A nanobody against a Lactococcus ACT domain-containing protein

The starting design was a 120-residue nanobody (VHH) set against a largely helical surface of an ACT domain-containing protein from Lactococcus. All structures here were predicted, and every change in binding came from a computational assessment of those interfaces rather than from measurement. Residues are numbered sequentially along each chain, not by an antibody scheme.

Target sequence: MAKVKTPLDELIIESGLRMKVVASRFGLSRSGFYKKRQSPKNLTADEMTKIANIINVDETVVFEAVLKTKVS

Starting nanobody: QVQLQESGGGLVQAGGSLRLSCAASGSSSPALETDWDRQAPGKQRELVATIYITDTTEYADSVKGRFTISRDNAKNTVYLQMNSLKPEDTAVYYCNAVWIDSNGRIRTYWGQGTQVTVSS

In silico complex, binder last:
């Protein structure tokens, strides 16, 4: 398992919530949420807003973190 | 459908300045991200500058201190102010930008490019 820290991963970590808690509140298993985070530009606007609400940040902060990810 | 139109390119002497514009049509909201890329003949395309909807900016090391990216939301236009131009800045400059489409998905749109030529 590669330790790739995406900007979205860093944002979630900075919230203080454990990743399994964020995944559960998002409605996925840890592995399902991991797959979502591997391709963050495939997240919908609603999914990004849901993450923002879970970790208590403005949705534009999550949009920016997703867009900063250098995966094509 | 969003369309991007670059303008402001041209021929300038080294040390000179140009301002590029990237005007968006087909959307009333600002882009989530707008990038300026450039590509010189025979070279790989390189990212020059980025502005996010949060007004966070990023620059390639080669242009830091010389180029400034900015946004005018009323005109739905992003600018690249290029100062202290060098012959090495000669390239076609492209803008691209990201919006949320009607399906709630991130979508990238591309302009056709504008030529910048810096003479020594």
């Amino acid at each position: 398992m590669a330790k790739v820290k995406t900007p979205l991963d860093e944002l979630i970590i900075e919230s203080g919530l454990r990743m399994k808690v964020v995944a559960s509140r998002f409605g996925l298993s840890r592995s399902g949420f991991y797959k979502k985070r591997q391709s963050p530009k495939n997240l919908t606007a609603d999914e990004m807003t849901k993450i923002a609400n879970i970790i208590n940040v403005d949705e534009t902060v999550v949009f920016e973190a997703v867009l900063k990810t250098k995966v094509s | 459908q969003v369309q991007l139109q670059e303008s402001g390119g041209g021929l300038v002497q080294a040390g000179g300045s140009l301002r590029l514009s990237c005007a968006a049509s087909g959307s009333s909201s600002p882009a989530l991200e707008t990038d300026w890329d450039r590509q010189a003949p025979g070279k790989q395309r390189e990212l020059v500058a980025t502005i996010y909807i949060t007004d966070t900016t990023e620059y390639a090391d080669s242009v830091k201190g010389r180029f400034t990216i900015s946004r005018d939301n009323a005109k739905n236009t992003v600018y690249l102010q290029m100062n202290s131009l060098k012959p090495e800045d000669t390239a076609v400059y492209y803008c691209n930008a990201v919006w949320i489409d009607s399906n709630g998905r991130i979508r990238t749109y591309w302009g056709q490019g504008t030529q910048v030529t810096v003479s020594s």

In CDR2, the binder's Y52 lay against target E64, L67 and K68, I53 and T54 touched target T60, and T54 and T56 hydrogen-bonded to E64. Binder L32 and E33 in CDR1 and V98 in CDR3 gathered around target L67, with L32 also reaching F63. Further along CDR3, I100 met target A45, I106 met K41, M48 and L67, and G104 and R105 hydrogen-bonded to the backbone of A45 and N42, respectively. Every mutation below was made in the binder, on the running best, initially this design.

With Y52D, predicted affinity fell sharply. The tyrosine had spanned target E64, L67 and K68, and the variant could not be placed with confidence. Aspartate probably offered too little surface while bringing a negative charge near E64.

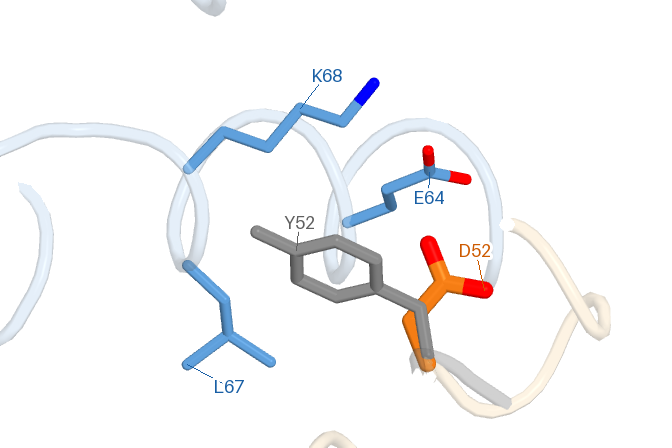
Y52D, laid onto the earlier pose, near target E64, L67 and K68, with the old side chain gray, the new one orange and target residues blue. These views use one predicted model apiece and draw its polar contacts as dashes; the discussion ignores those that don't recur across predictions.

Y52T+T54Y made the modelled interaction much weaker, again without a reliable pose. It removed both the ring at 52 and the threonine that hydrogen-bonded to target E64, so either mutation could have been responsible.

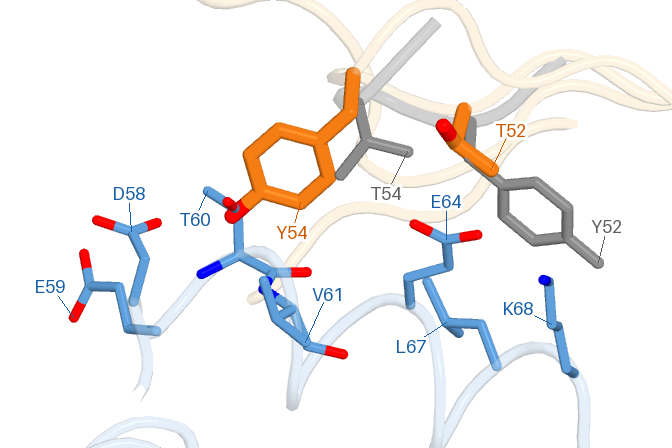
Y52T+T54Y, laid onto the earlier pose, near target T60, E64, L67 and K68.

E33L left predicted affinity about the same. Leucine touched target L67 as glutamate had, and making this contact more hydrophobic brought no evident gain.

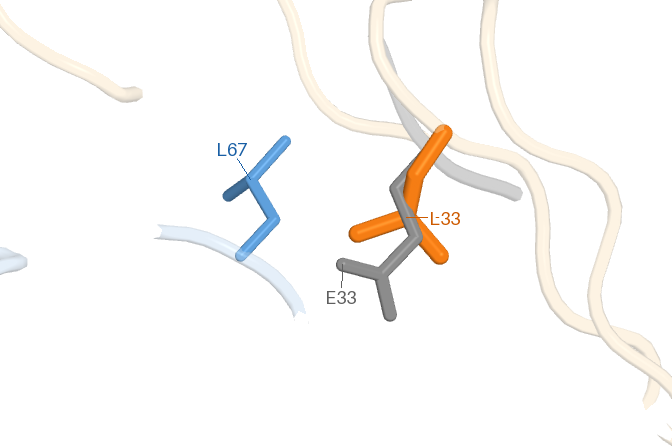
E33L beside target L67.

T54K caused a large fall in predicted affinity. Threonine had contacted target T60 and E64, whereas the lysine variant had no dependable placement. Acidic target residues nearby might have suited a positive charge, and the loss remained unexplained.

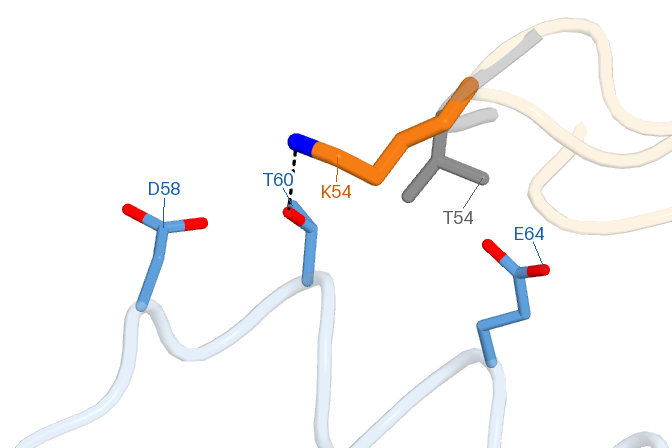
T54K near target D58, T60 and E64.

I106L strengthened the modelled interaction and became the running best. Leucine kept isoleucine's contacts with target K41, M48 and L67, while binder I100 gained target F63 and binder L32 lost L67. The two side chains are equal in size, so moving the branch point away from the backbone probably improved the fit.

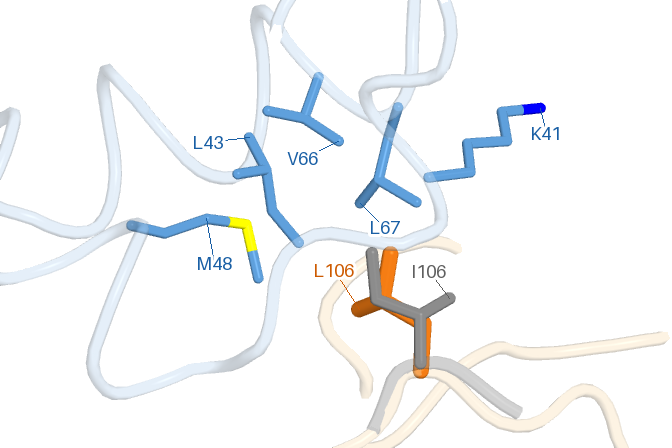
I106L among target K41, M48 and L67.

Predicted affinity fell with T54E. Glutamate still touched target T60 and E64, hydrogen-bonding to T60 and, through a backbone link, to E64, and binder L32 regained L67. Placing another carboxylate beside E64 may have outweighed these contacts.

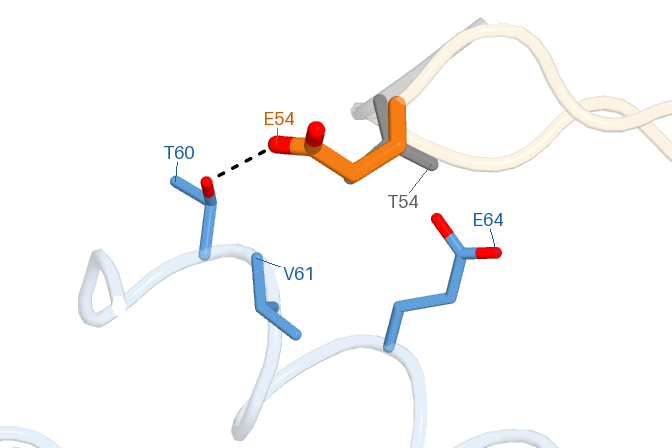
T54E near target T60, V61 and E64.

L106V weakened the modelled interaction greatly and left the pose uncertain. Valine is shorter than leucine and probably could not fill the space among target K41, M48 and L67.

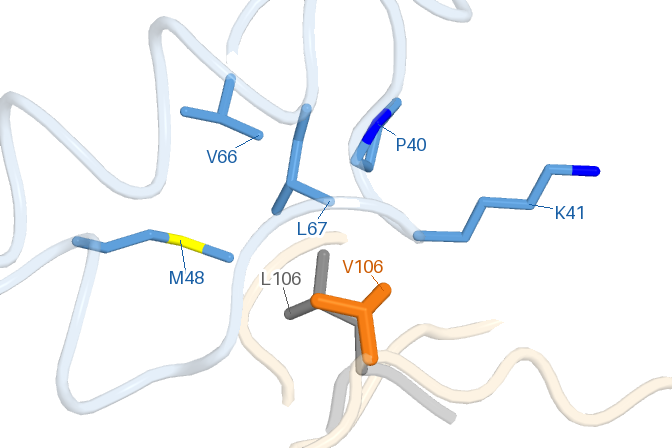
L106V near target K41, M48 and L67.

With I100F, predicted affinity rose sharply, and the variant became the running best, carrying I106L with it. Isoleucine had touched target A45 and F63; phenylalanine kept both and also reached M48. The larger, flat ring appeared to cover this nonpolar patch more completely.

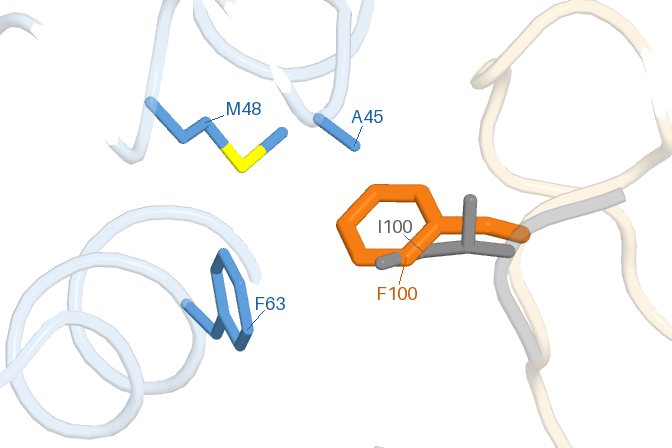
I100F against target A45, M48 and F63.

T56I+L106H produced a far weaker modelled interaction, with no trustworthy pose. Position 56 lost the hydroxyl suited to bonding with target E64, and a polar ring replaced the leucine beside M48 and L67. The two effects could not be separated.

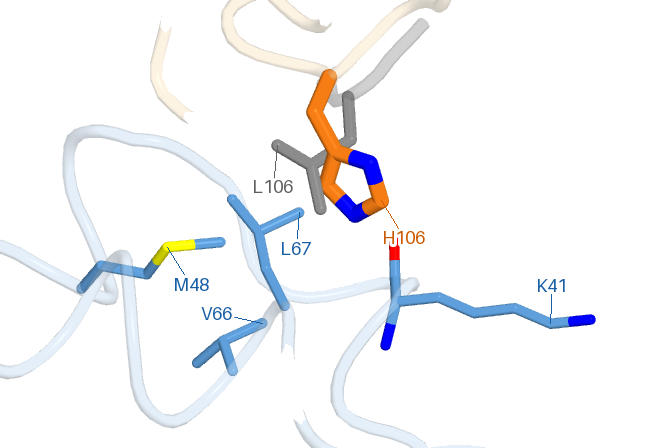
L106H near target K41, M48 and L67.

For T56S+F100I, predicted affinity dropped steeply. Serine kept the hydrogen bond to target E64 but lost threonine's packing there, and isoleucine gave up M48. Since this reversed the large gain from I100F, position 100 probably explained much of the drop.

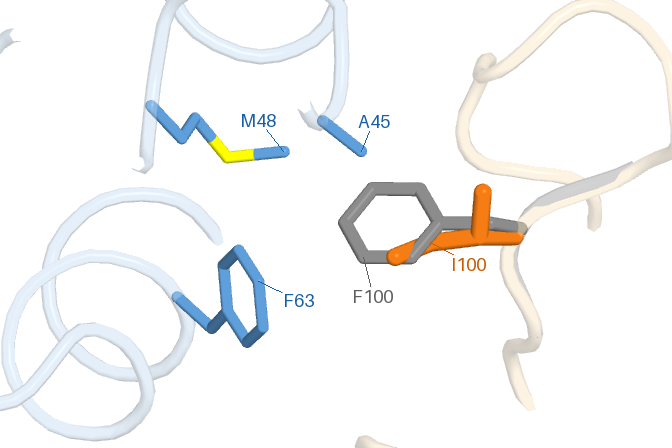
F100I near target A45, M48 and F63.

Y52I+V98L also lowered predicted affinity greatly. Isoleucine at 52 held only target E64, losing L67 and K68, and leucine at 98 merely grazed L67, where valine had rested. Binder I53, T56 and L106 lost contacts too, suggesting a wider loosening that could not be assigned to either mutation.

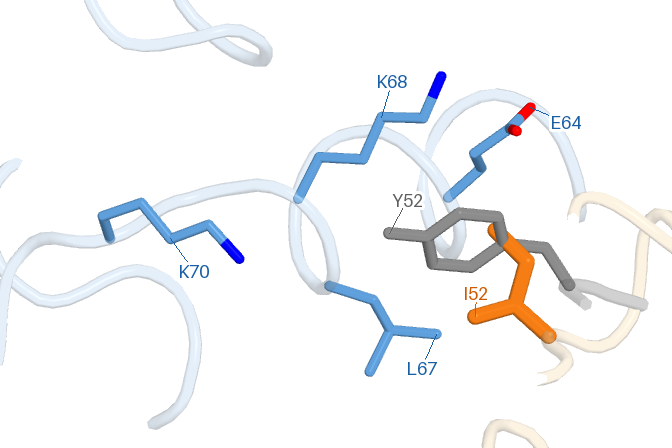
Y52I near target E64, L67 and K68.

The modelled interaction was much weaker with T56D+F100I. Aspartate formed a salt bridge with target K68 but traded threonine's hydrogen bond to E64 for a close approach of like charges. Isoleucine again lost M48, a known cost that obscured the net effect of the aspartate.

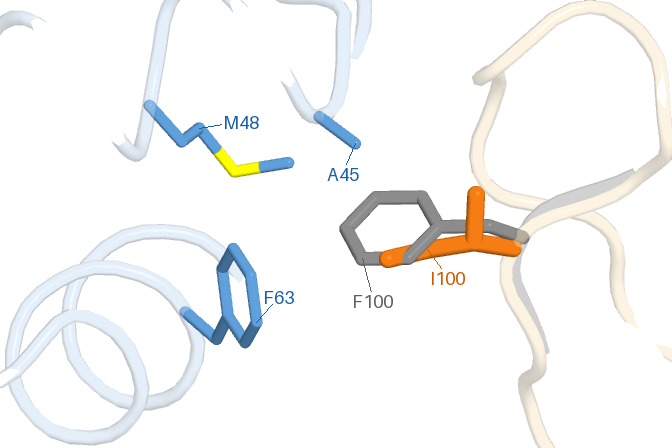
F100I beside target A45, M48 and F63.

E58Q made little difference to predicted affinity. Both side chains only brushed target K68, so the charge at this outlying binder position seemed unimportant.

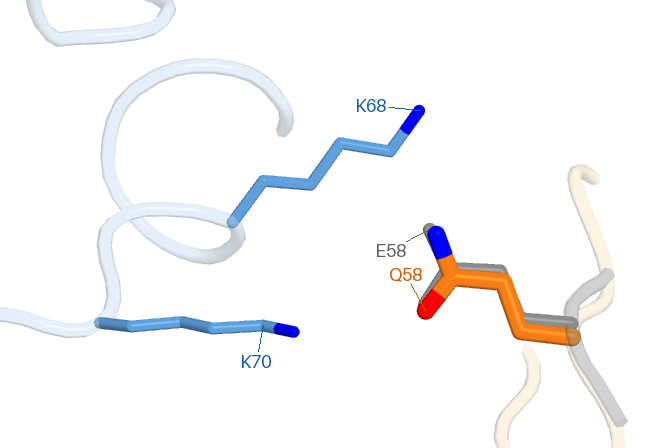
E58Q near target K68 and K70.

Y52K brought a large drop in predicted affinity. Lysine formed a salt bridge with target E64 but lost tyrosine's contacts with L67 and K68, and binder T56 no longer rested against E64. An exposed ion pair was apparently a poor substitute for the ring's broad coverage.

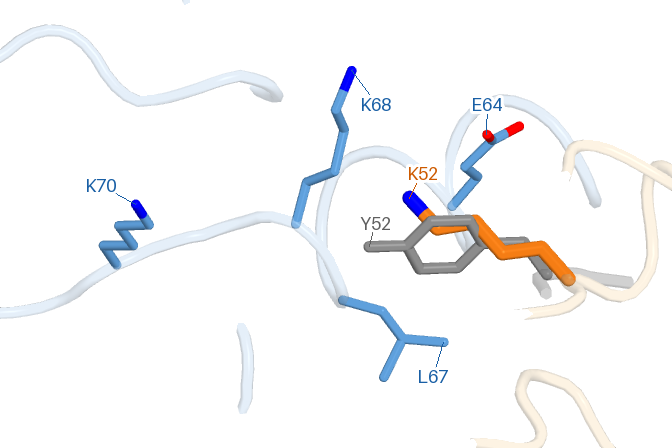
Y52K near target E64, L67 and K68.

After T56F, the modelled interaction was essentially unchanged. The hydrogen bond to target E64 disappeared, but the ring lay against both E64 and K68, perhaps compensating through contact with their aliphatic stems.

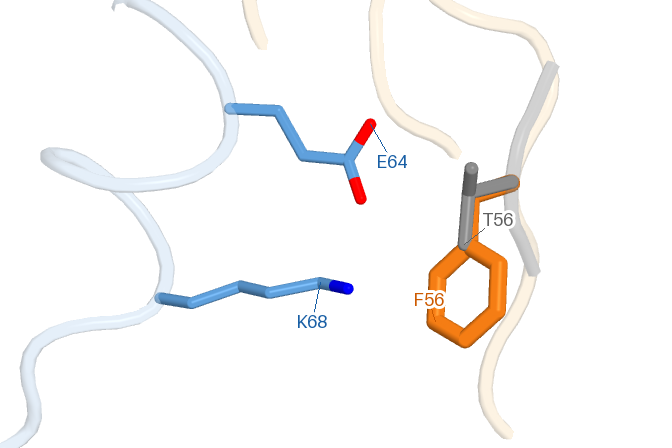
T56F beside target E64 and K68.

F100Y sent predicted affinity far down, and no confident placement emerged. Tyrosine adds only a hydroxyl to the ring that had met target A45, M48 and F63. That group may have been crowded, or buried without a hydrogen-bond partner.

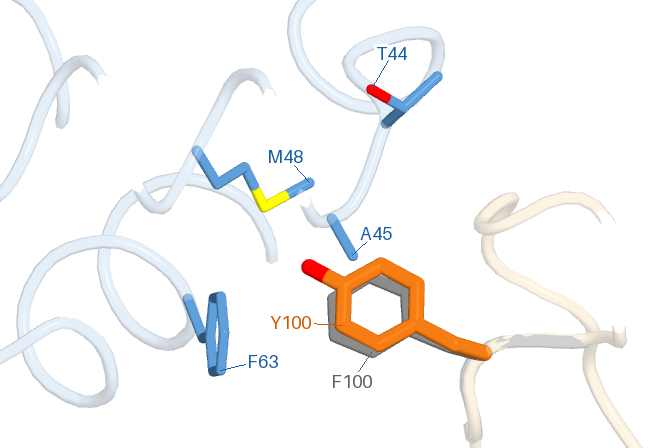
F100Y near target A45, M48 and F63.

E33Q+T54R raised predicted affinity and became the running best. Glutamine, like the glutamate by this stage, only skimmed target L67. Arginine kept threonine's contacts with T60 and E64, reached V61, and hydrogen-bonded to T60 and, through a backbone link, to E64; binder T56 gained a hydrogen bond to K68. These changes pointed toward position 54, although neither mutation was tried alone. Given the result with lysine, positive charge by itself was an unlikely explanation.

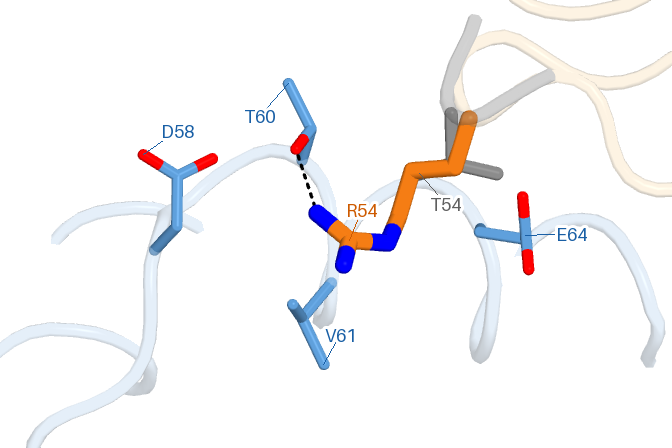
T54R near target D58, T60, V61 and E64.

R105Y held predicted affinity roughly level. Arginine had hydrogen-bonded to the backbone of target N42 and touched T44; tyrosine lost the bond but lay against both residues, apparently an even exchange.

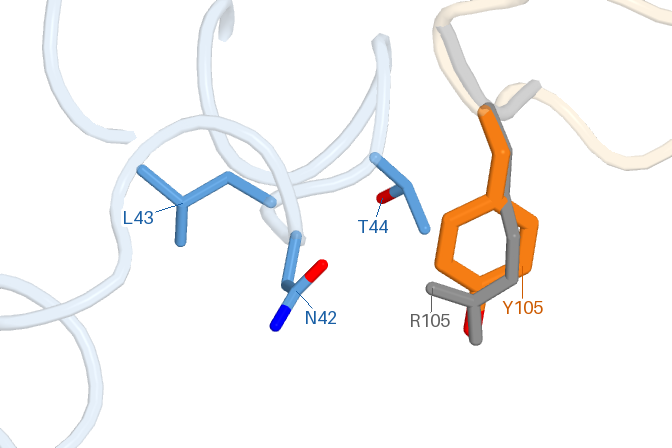
R105Y beside target N42 and T44.

With F100L, the modelled interaction got weaker. Leucine retained target A45 and F63 but, like isoleucine, missed M48. Binder L32 regained L67, which evidently did not make up for the missing ring.

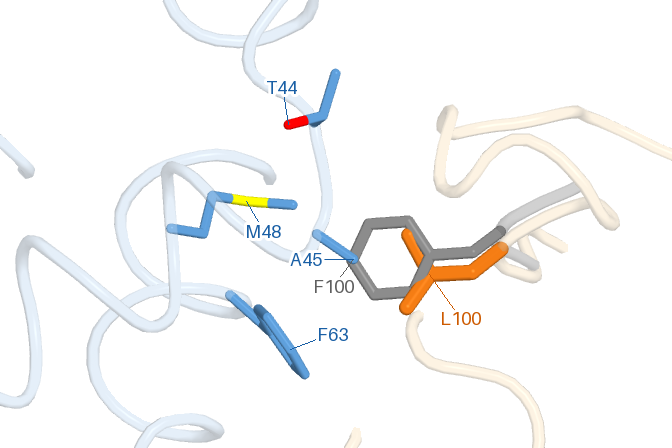
F100L near target A45, M48 and F63.

The best design overall carried E33Q+T54R+I100F+I106L. Its predicted affinity was far higher than that of the start, and its interface was modelled with confidence.

Final nanobody: QVQLQESGGGLVQAGGSLRLSCAASGSSSPALQTDWDRQAPGKQRELVATIYIRDTTEYADSVKGRFTISRDNAKNTVYLQMNSLKPEDTAVYYCNAVWFDSNGRLRTYWGQGTQVTVSS

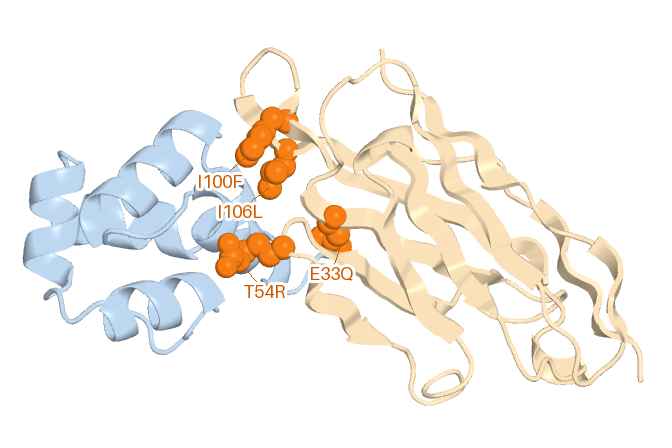
The final complex, with the target pale blue, the binder pale orange and the side chains that differ from the start as orange spheres.

For this target, the predictions favor close nonpolar packing over A45, M48, F63 and L67. Binder position 100 did best with phenylalanine, which reached M48 where leucine and isoleucine did not, and which lacked tyrosine's hydroxyl. Position 106 did best with leucine, ahead of isoleucine and well ahead of valine. Beside them, binder G104 kept its backbone hydrogen bond to target A45 in the final design.

Along the target helix bearing T60, E64 and K68, the predictions favor tyrosine at binder position 52, where every variant that replaced it did far worse. At 54 they favor arginine, with the reservation that it arrived together with E33Q, and disfavor glutamate and especially lysine. Binder positions 33, 56, 58 and 105 each accepted a single mutation with little effect. The main things to avoid are shrinking the side chains at 52, 100 and 106, adding a polar group to the ring at 100, and giving up broad packing for a salt bridge.